# Side-chain swaps in a nanobody directed at RelE

The target is RelE, the mRNA-degrading endonuclease of the RelBE toxin-antitoxin system, from Actinomycetota.

Target sequence: MSHSGSYTISYTAAARRQMNRLPLDAAVAMHEHLTGPVADNPRRLGKRLDPPLERLRSTRRGEYRALYEIDDKEILVSVVTVAHRRDAYRSH

Starting nanobody, numbered sequentially along the chain: QLQLVESGGGLVQAGGSLRLSCTASGSFPYMGWFRQGPGKEREFVAVIRWSDGSTYYVDSVKGRFTISRDNAKNTLYLQMNSLKSEDTAVYYCAAFELLFSPFAYWGKGTRVTVSS

Here is the predicted structure of the unmutated complex.
Amino acid sequence: MSHSGSYTISYTAAARRQMNRLPLDAAVAMHEHLTGPVADNPRRLGKRLDPPLERLRSTRRGEYRALYEIDDKEILVSVVTVAHRRDAYRSH
Amino acid sequence: QLQLVESGGGLVQAGGSLRLSCTASGSFPYMGWFRQGPGKEREFVAVIRWSDGSTYYVDSVKGRFTISRDNAKNTLYLQMNSLKSEDTAVYYCAAFELLFSPFAYWGKGTRVTVSS
């Protein structure tokens, strides 16, 4: 099967609530970062986390980080956390 | 059932101004404006977060367009100044429960034509 596009970005319910709590300009900037560069190459743009969270990758935009996992079968990036960079790892 | 009714569109000369209105039958966490130019896809213009009044604009309209609200009237506005021919489009009011949800409520649109 030929794949000519970028990955689709989805947000978990928790990640959507977290996006709604960010300053609006930060939320839009993070969304643009995720749907652009990250969607185009999620392995290059995100750094794999250490065990036991190694299925997740971290990416930064401004003062905020997003954590996501990659599903190559569905060509999907699932965003599970969006938080201030000092807080992004606390709830895992 | 949420209803969104836009008004204020019309014909205006380049450099001119128009003010669009959108009256909502209820409140939503986010409201905003999108537009669709001839032969183009619908594109984002501006959004306001109802709870705190924070706003965000696409780069091409920054400094020229101002989104605002009147909470008492459940009314959203778009003040459009220094209009350009590229601003010609049908303008749609939209309401969202969640930022970037693919599911939004849409008005029927109001046409803005900017003549040179």

All structures and effects described here are computational predictions, unconfirmed by experiment.

## Round 1: R49W

The binder's R49, in CDR2, hydrogen-bonds to the backbone of target N20 and L22 and rests against target L24. With tryptophan in its place, predicted affinity decreases sharply. No reliable binding arrangement emerges, perhaps because a rigid indole cannot reproduce arginine's backbone bonds.

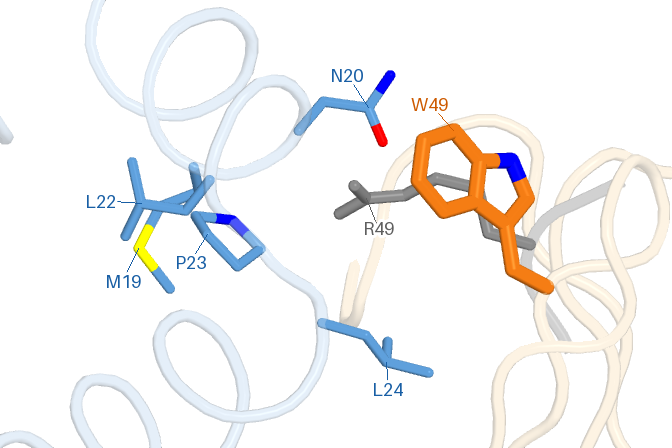
R49W, with the old side chain in gray, the new one in orange, and target residues including N20, L22 and L24 in blue. The close-ups each come from a single predicted structure, whose polar contacts are dashed; the text follows the consensus of the predictions, so the two can differ.

## Round 2: R49Y

Tyrosine replaces the same backbone-bonding arginine, and the variant is a far poorer predicted binder than the starting design. Its placement is again uncertain. A lone hydroxyl is probably no substitute for the several donors of a guanidinium group.

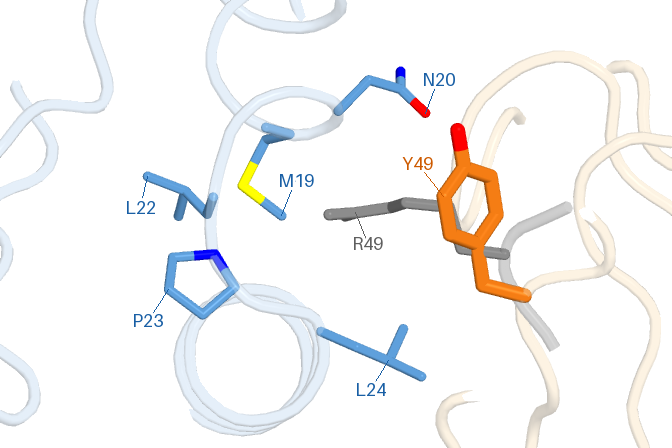
R49Y beside target N20, L22 and L24.

## Round 3: Y30K

In CDR1, the binder's Y30 lies against target N20 and hydrogen-bonds to it. A swap to lysine is predicted to be very harmful. The complex has no dependable geometry, and a flexible, charged chain may cover N20 less well than a flat ring.

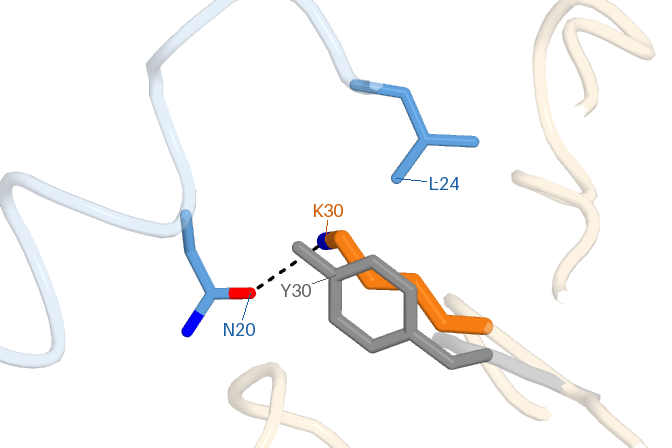
Y30K near target N20 and L24.

## Round 4: S54D

The binder's S54, a CDR2 residue touching target L24, becomes aspartate. Predicted affinity increases, and the swap is carried forward. D54 keeps the contact and adds a hydrogen bond to the L24 backbone. L24 begins a helix, where backbone NH groups are often unpaired, so a carboxylate plausibly suits this spot.

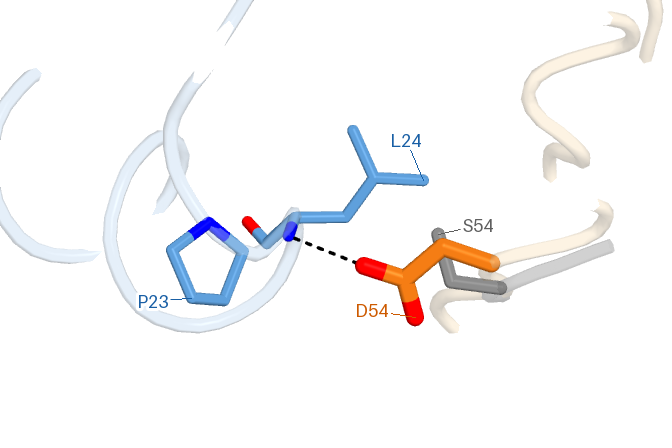
S54D next to target P23 and L24.

## Round 5: Y30S and F100M

Serine replaces the binder's Y30, a partner of target N20, while methionine replaces F100, which reaches from CDR3 to target M19, A27, V28 and H31. In silico, the pair badly underperforms the best design so far. The nanobody cannot be placed with confidence, and the loss of either ring could be responsible.

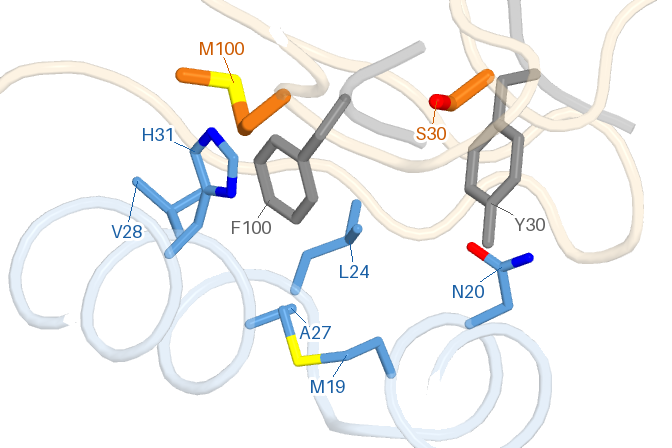
Y30S and F100M with target M19, N20, A27, V28 and H31.

## Round 6: Y30F and W50R

The binder's Y30 becomes phenylalanine, a ring with no hydroxyl to offer target N20, and its W50, which has no lasting target contact, becomes arginine. The result is a better predicted binder, and both swaps join S54D.

F30 still leans on N20, while R50 finds no steady partner on the target. The backbones of binder E97 and L99 pick up hydrogen bonds to N20, the latter also seen in the starting design. The hydroxyl appears dispensable here, although neither swap can be credited alone.

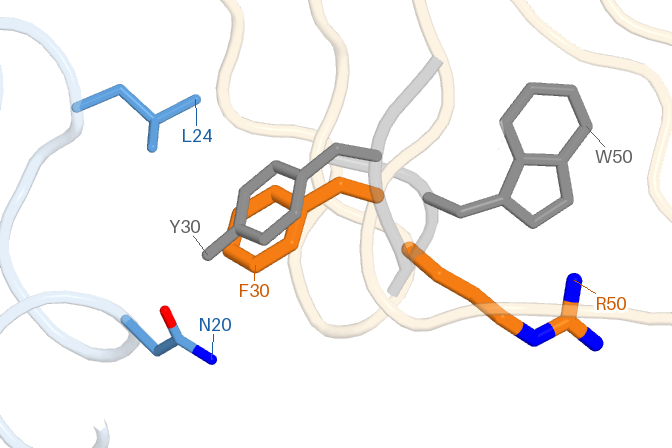
Y30F and W50R with target N20 and L24.

## Round 7: F100Y

This swap adds a hydroxyl to the binder's F100, which sits among target M19, A27, V28 and H31. Predicted affinity decreases steeply. Y100 keeps M19 and H31 and gains a backbone hydrogen bond with target R16, but loses A27 and V28, while binder L98 shifts from R16 to N20. The largely nonpolar patch probably accommodates the hydroxyl poorly, displacing the ring.

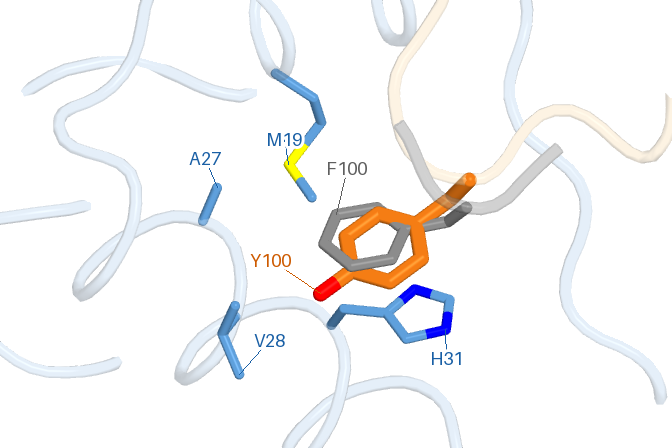
F100Y among target M19, A27, V28 and H31.

## Round 8: R49M

Methionine takes over from the binder's R49, which bonds to the target backbone at N20 and L22. The swap is predicted to be severely harmful, and no convincing complex forms. Methionine is long and flexible but has no side-chain donor, suggesting that reach alone is insufficient.

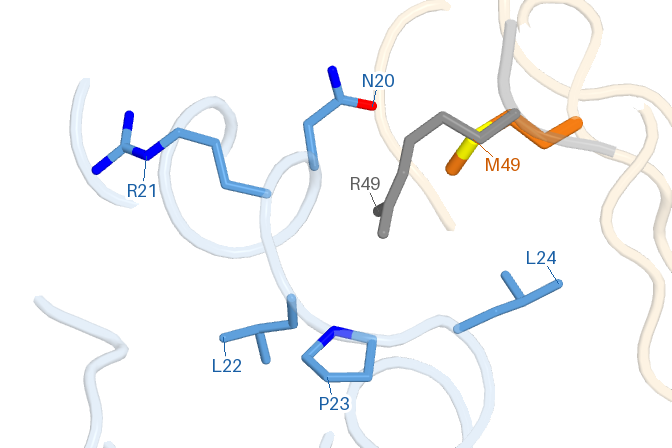
R49M alongside target N20 through L24.

## Round 9: L99N

The binder's L99, in CDR3, touches target L24 and bonds through its backbone to target N20. With asparagine here, the design underperforms by a wide margin in silico. Its position on the target is unresolved, possibly because a short polar amide is a poor neighbor for L24.

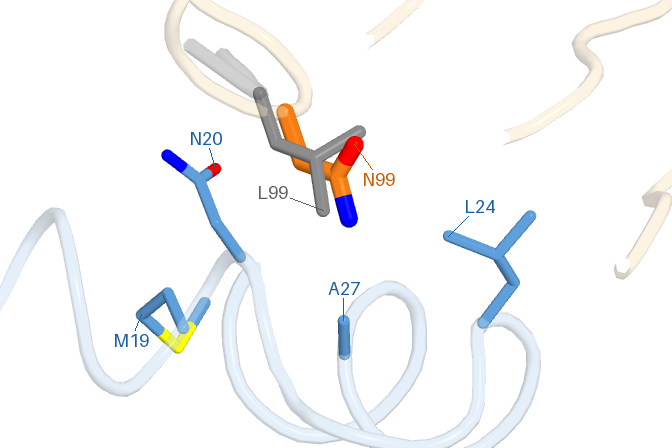
L99N near target M19, N20, L24 and A27.

## Round 10: L99V

Valine shortens the same binder leucine that meets target L24. Predicted affinity decreases, though less than with asparagine. V99 retains the backbone bond but rests on target N20 instead of L24, so it seems suitably nonpolar yet too short.

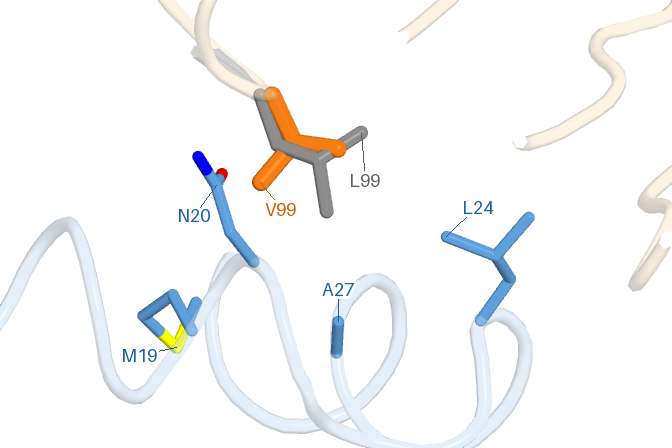
L99V with target N20 and L24.

## Round 11: L98D

The binder's L98, which lies against R16 on a target helix, becomes aspartate. This variant outperforms the best design so far in silico, and L98D is kept. D98 still touches R16, now with a salt bridge, and hydrogen-bonds to target N20, while binder E97 loses its backbone bond to N20. The new polar pairings likely outweigh that loss.

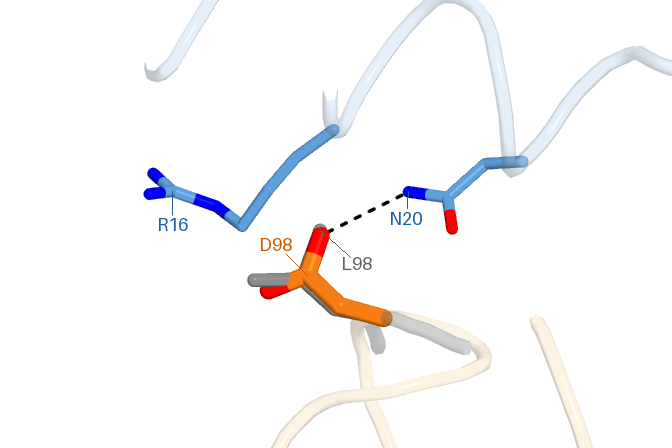
L98D beside target R16 and N20.

## Round 12: T55S

Serine replaces the binder's T55, a CDR2 residue that only grazes target L24. The swap is predicted to be harmless but brings no gain, so threonine stays. S55 is equally peripheral, suggesting that the methyl group contributes little.

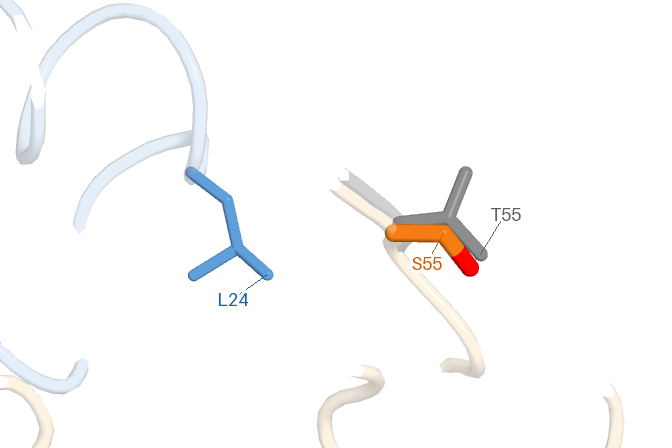
T55S near target L24.

## Round 13: F30W and R49G

The binder's F30, resting on target N20, grows to tryptophan, while its backbone-bonding R49 shrinks to glycine. Together they give a much poorer predicted binder with no trustworthy placement. Given the earlier swaps at 49, losing arginine could suffice to explain this, leaving the effect of W30 unknown.

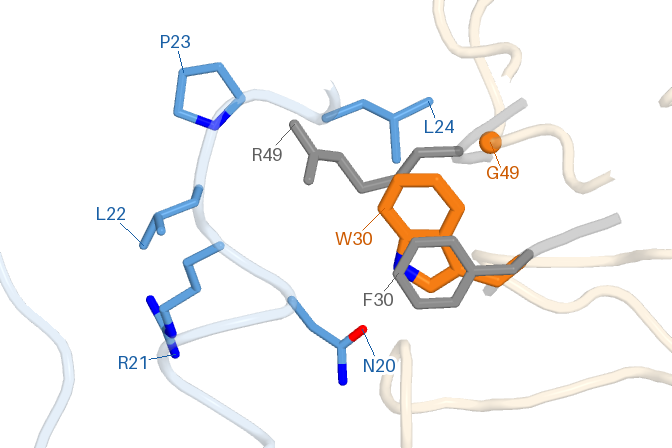
F30W and R49G with target N20 through L24.

## Round 14: L99Q

Glutamine is substituted for the binder's L99, the neighbor of target L24, and predicted affinity decreases. The backbone bond to target N20 survives, but the L24 contact disappears. As with valine, that bond alone seems unable to make up for leucine's hydrophobic fit.

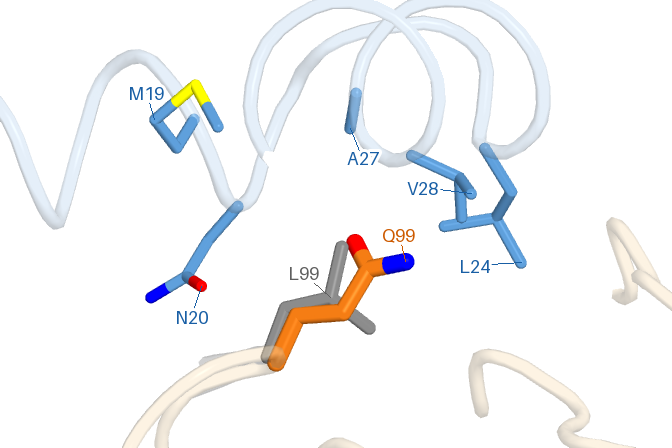
L99Q near target N20, L24, A27 and V28.

## Round 15: D54L

The binder's D54 touches target L24 and bonds to its backbone. Changing it to leucine is predicted to be strongly harmful. L54 still meets L24 but makes no hydrogen bond, supporting the idea that this position needs an acceptor more than added hydrophobic surface.

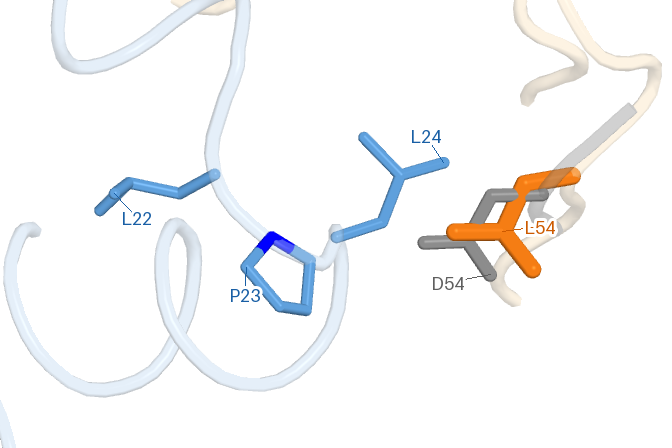
D54L next to target L22, P23 and L24.

## Round 16: Y56L and D98Q

Leucine replaces the binder's Y56, which covers target L24, D25 and V28, and glutamine replaces D98, the partner of target R16 and N20. The combination underperforms in silico. L56 reaches the same residues as tyrosine, whereas Q98 only brushes R16 and N20. This points toward position 98, although the swaps are not separated.

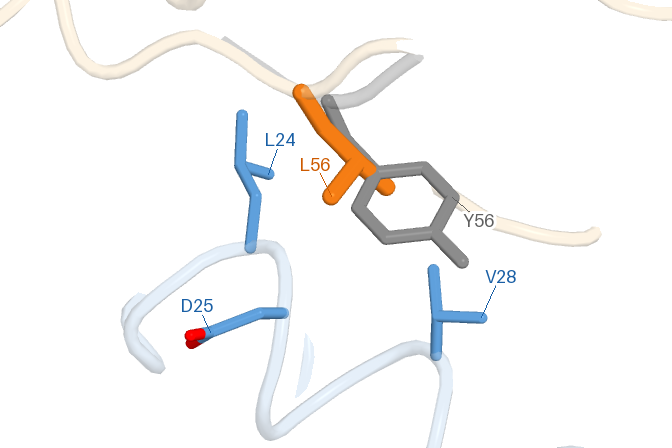
Y56L with target L24, D25 and V28.

## Round 17: R49M and D98Q

This round combines methionine in place of the binder's backbone-bonding R49 with glutamine in place of its salt-bridging D98. Predicted affinity decreases greatly, and the binding geometry is undetermined. R49M had a similar effect alone, so little can be inferred about Q98.

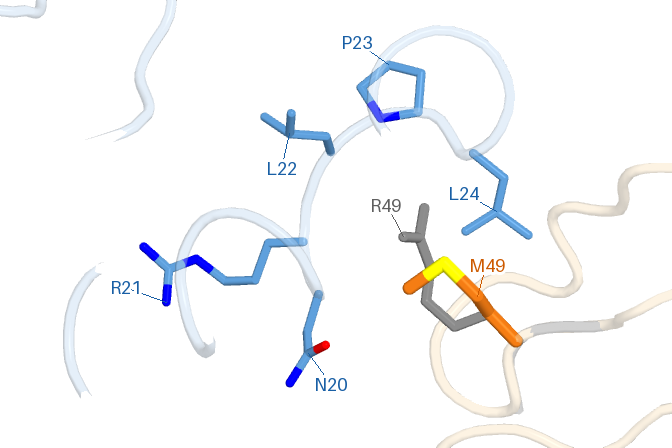
R49M, with the variant laid onto the earlier design's pose, beside target N20 through L24.

## Round 18: R49D

Aspartate reverses the charge of the binder's R49, which bonds to the main chain of target N20 and L22. The variant is a far poorer predicted binder and finds no credible position. A short carboxylate presumably cannot satisfy backbone carbonyls, which need donors.

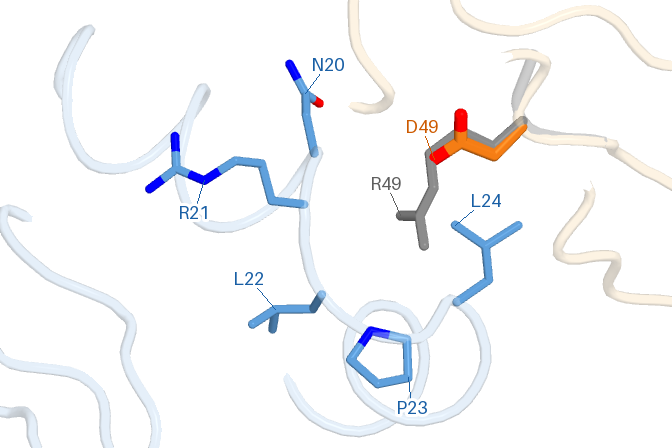
R49D, with the variant superimposed on the earlier design's pose, near target N20 through L24.

## Round 19: D98N

Asparagine removes the charge from the binder's D98, which pairs with target R16 and bonds to N20. Predicted affinity is essentially unchanged, and aspartate is retained. N98 lacks the salt bridge but keeps the R16 contact and the N20 hydrogen bond. The gain from L98D may therefore owe more to that bond than to charge.

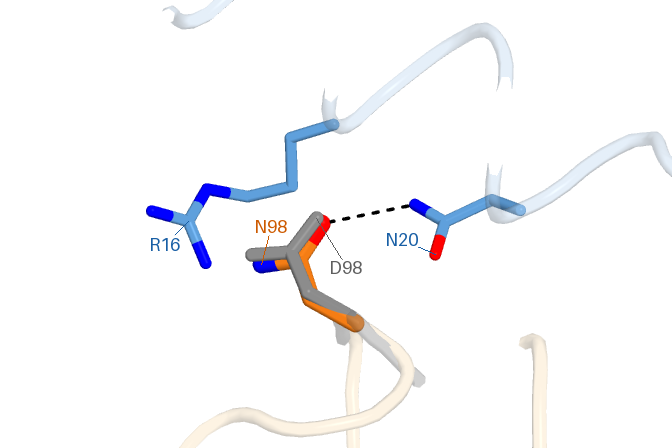
D98N beside target R16 and N20.

## The design carrying Y30F, W50R, S54D and L98D

The best design overall comes from round 11. It is a far better predicted binder than the starting nanobody, and its interface is modelled with confidence.

Final sequence: QLQLVESGGGLVQAGGSLRLSCTASGSFPFMGWFRQGPGKEREFVAVIRRSDGDTYYVDSVKGRFTISRDNAKNTLYLQMNSLKSEDTAVYYCAAFEDLFSPFAYWGKGTRVTVSS

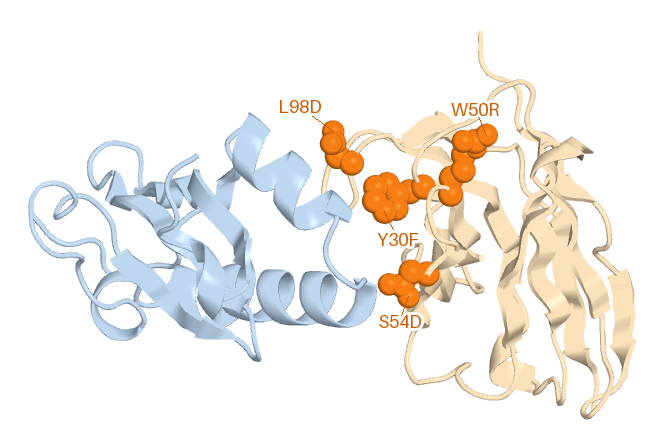
The whole final complex, with the target in pale blue, the binder in pale orange and the side chains that differ from the start as orange spheres.

## What the target wants from a binder

The predictions favor a binder that hydrogen-bonds to the target backbone from N20 to L24, where a short loop links two helices. Arginine at binder position 49 supplies the donors, and every aromatic, nonpolar or acidic replacement tried there is predicted to be very harmful. At position 54, aspartate supplies an acceptor and is preferred to serine or leucine.

On the target's nonpolar surface, the predictions favor leucine at binder position 99 against L24, and phenylalanine at 100 against M19, A27, V28 and H31. They argue against shorter or polar residues at 99 and an added hydroxyl at 100. Binder Y56 covers the adjoining surface, although its ring is never tested alone.

Around target R16 and N20, the favored choices are a short polar side chain at binder position 98, either aspartate or asparagine, and an aromatic ring rather than lysine at 30.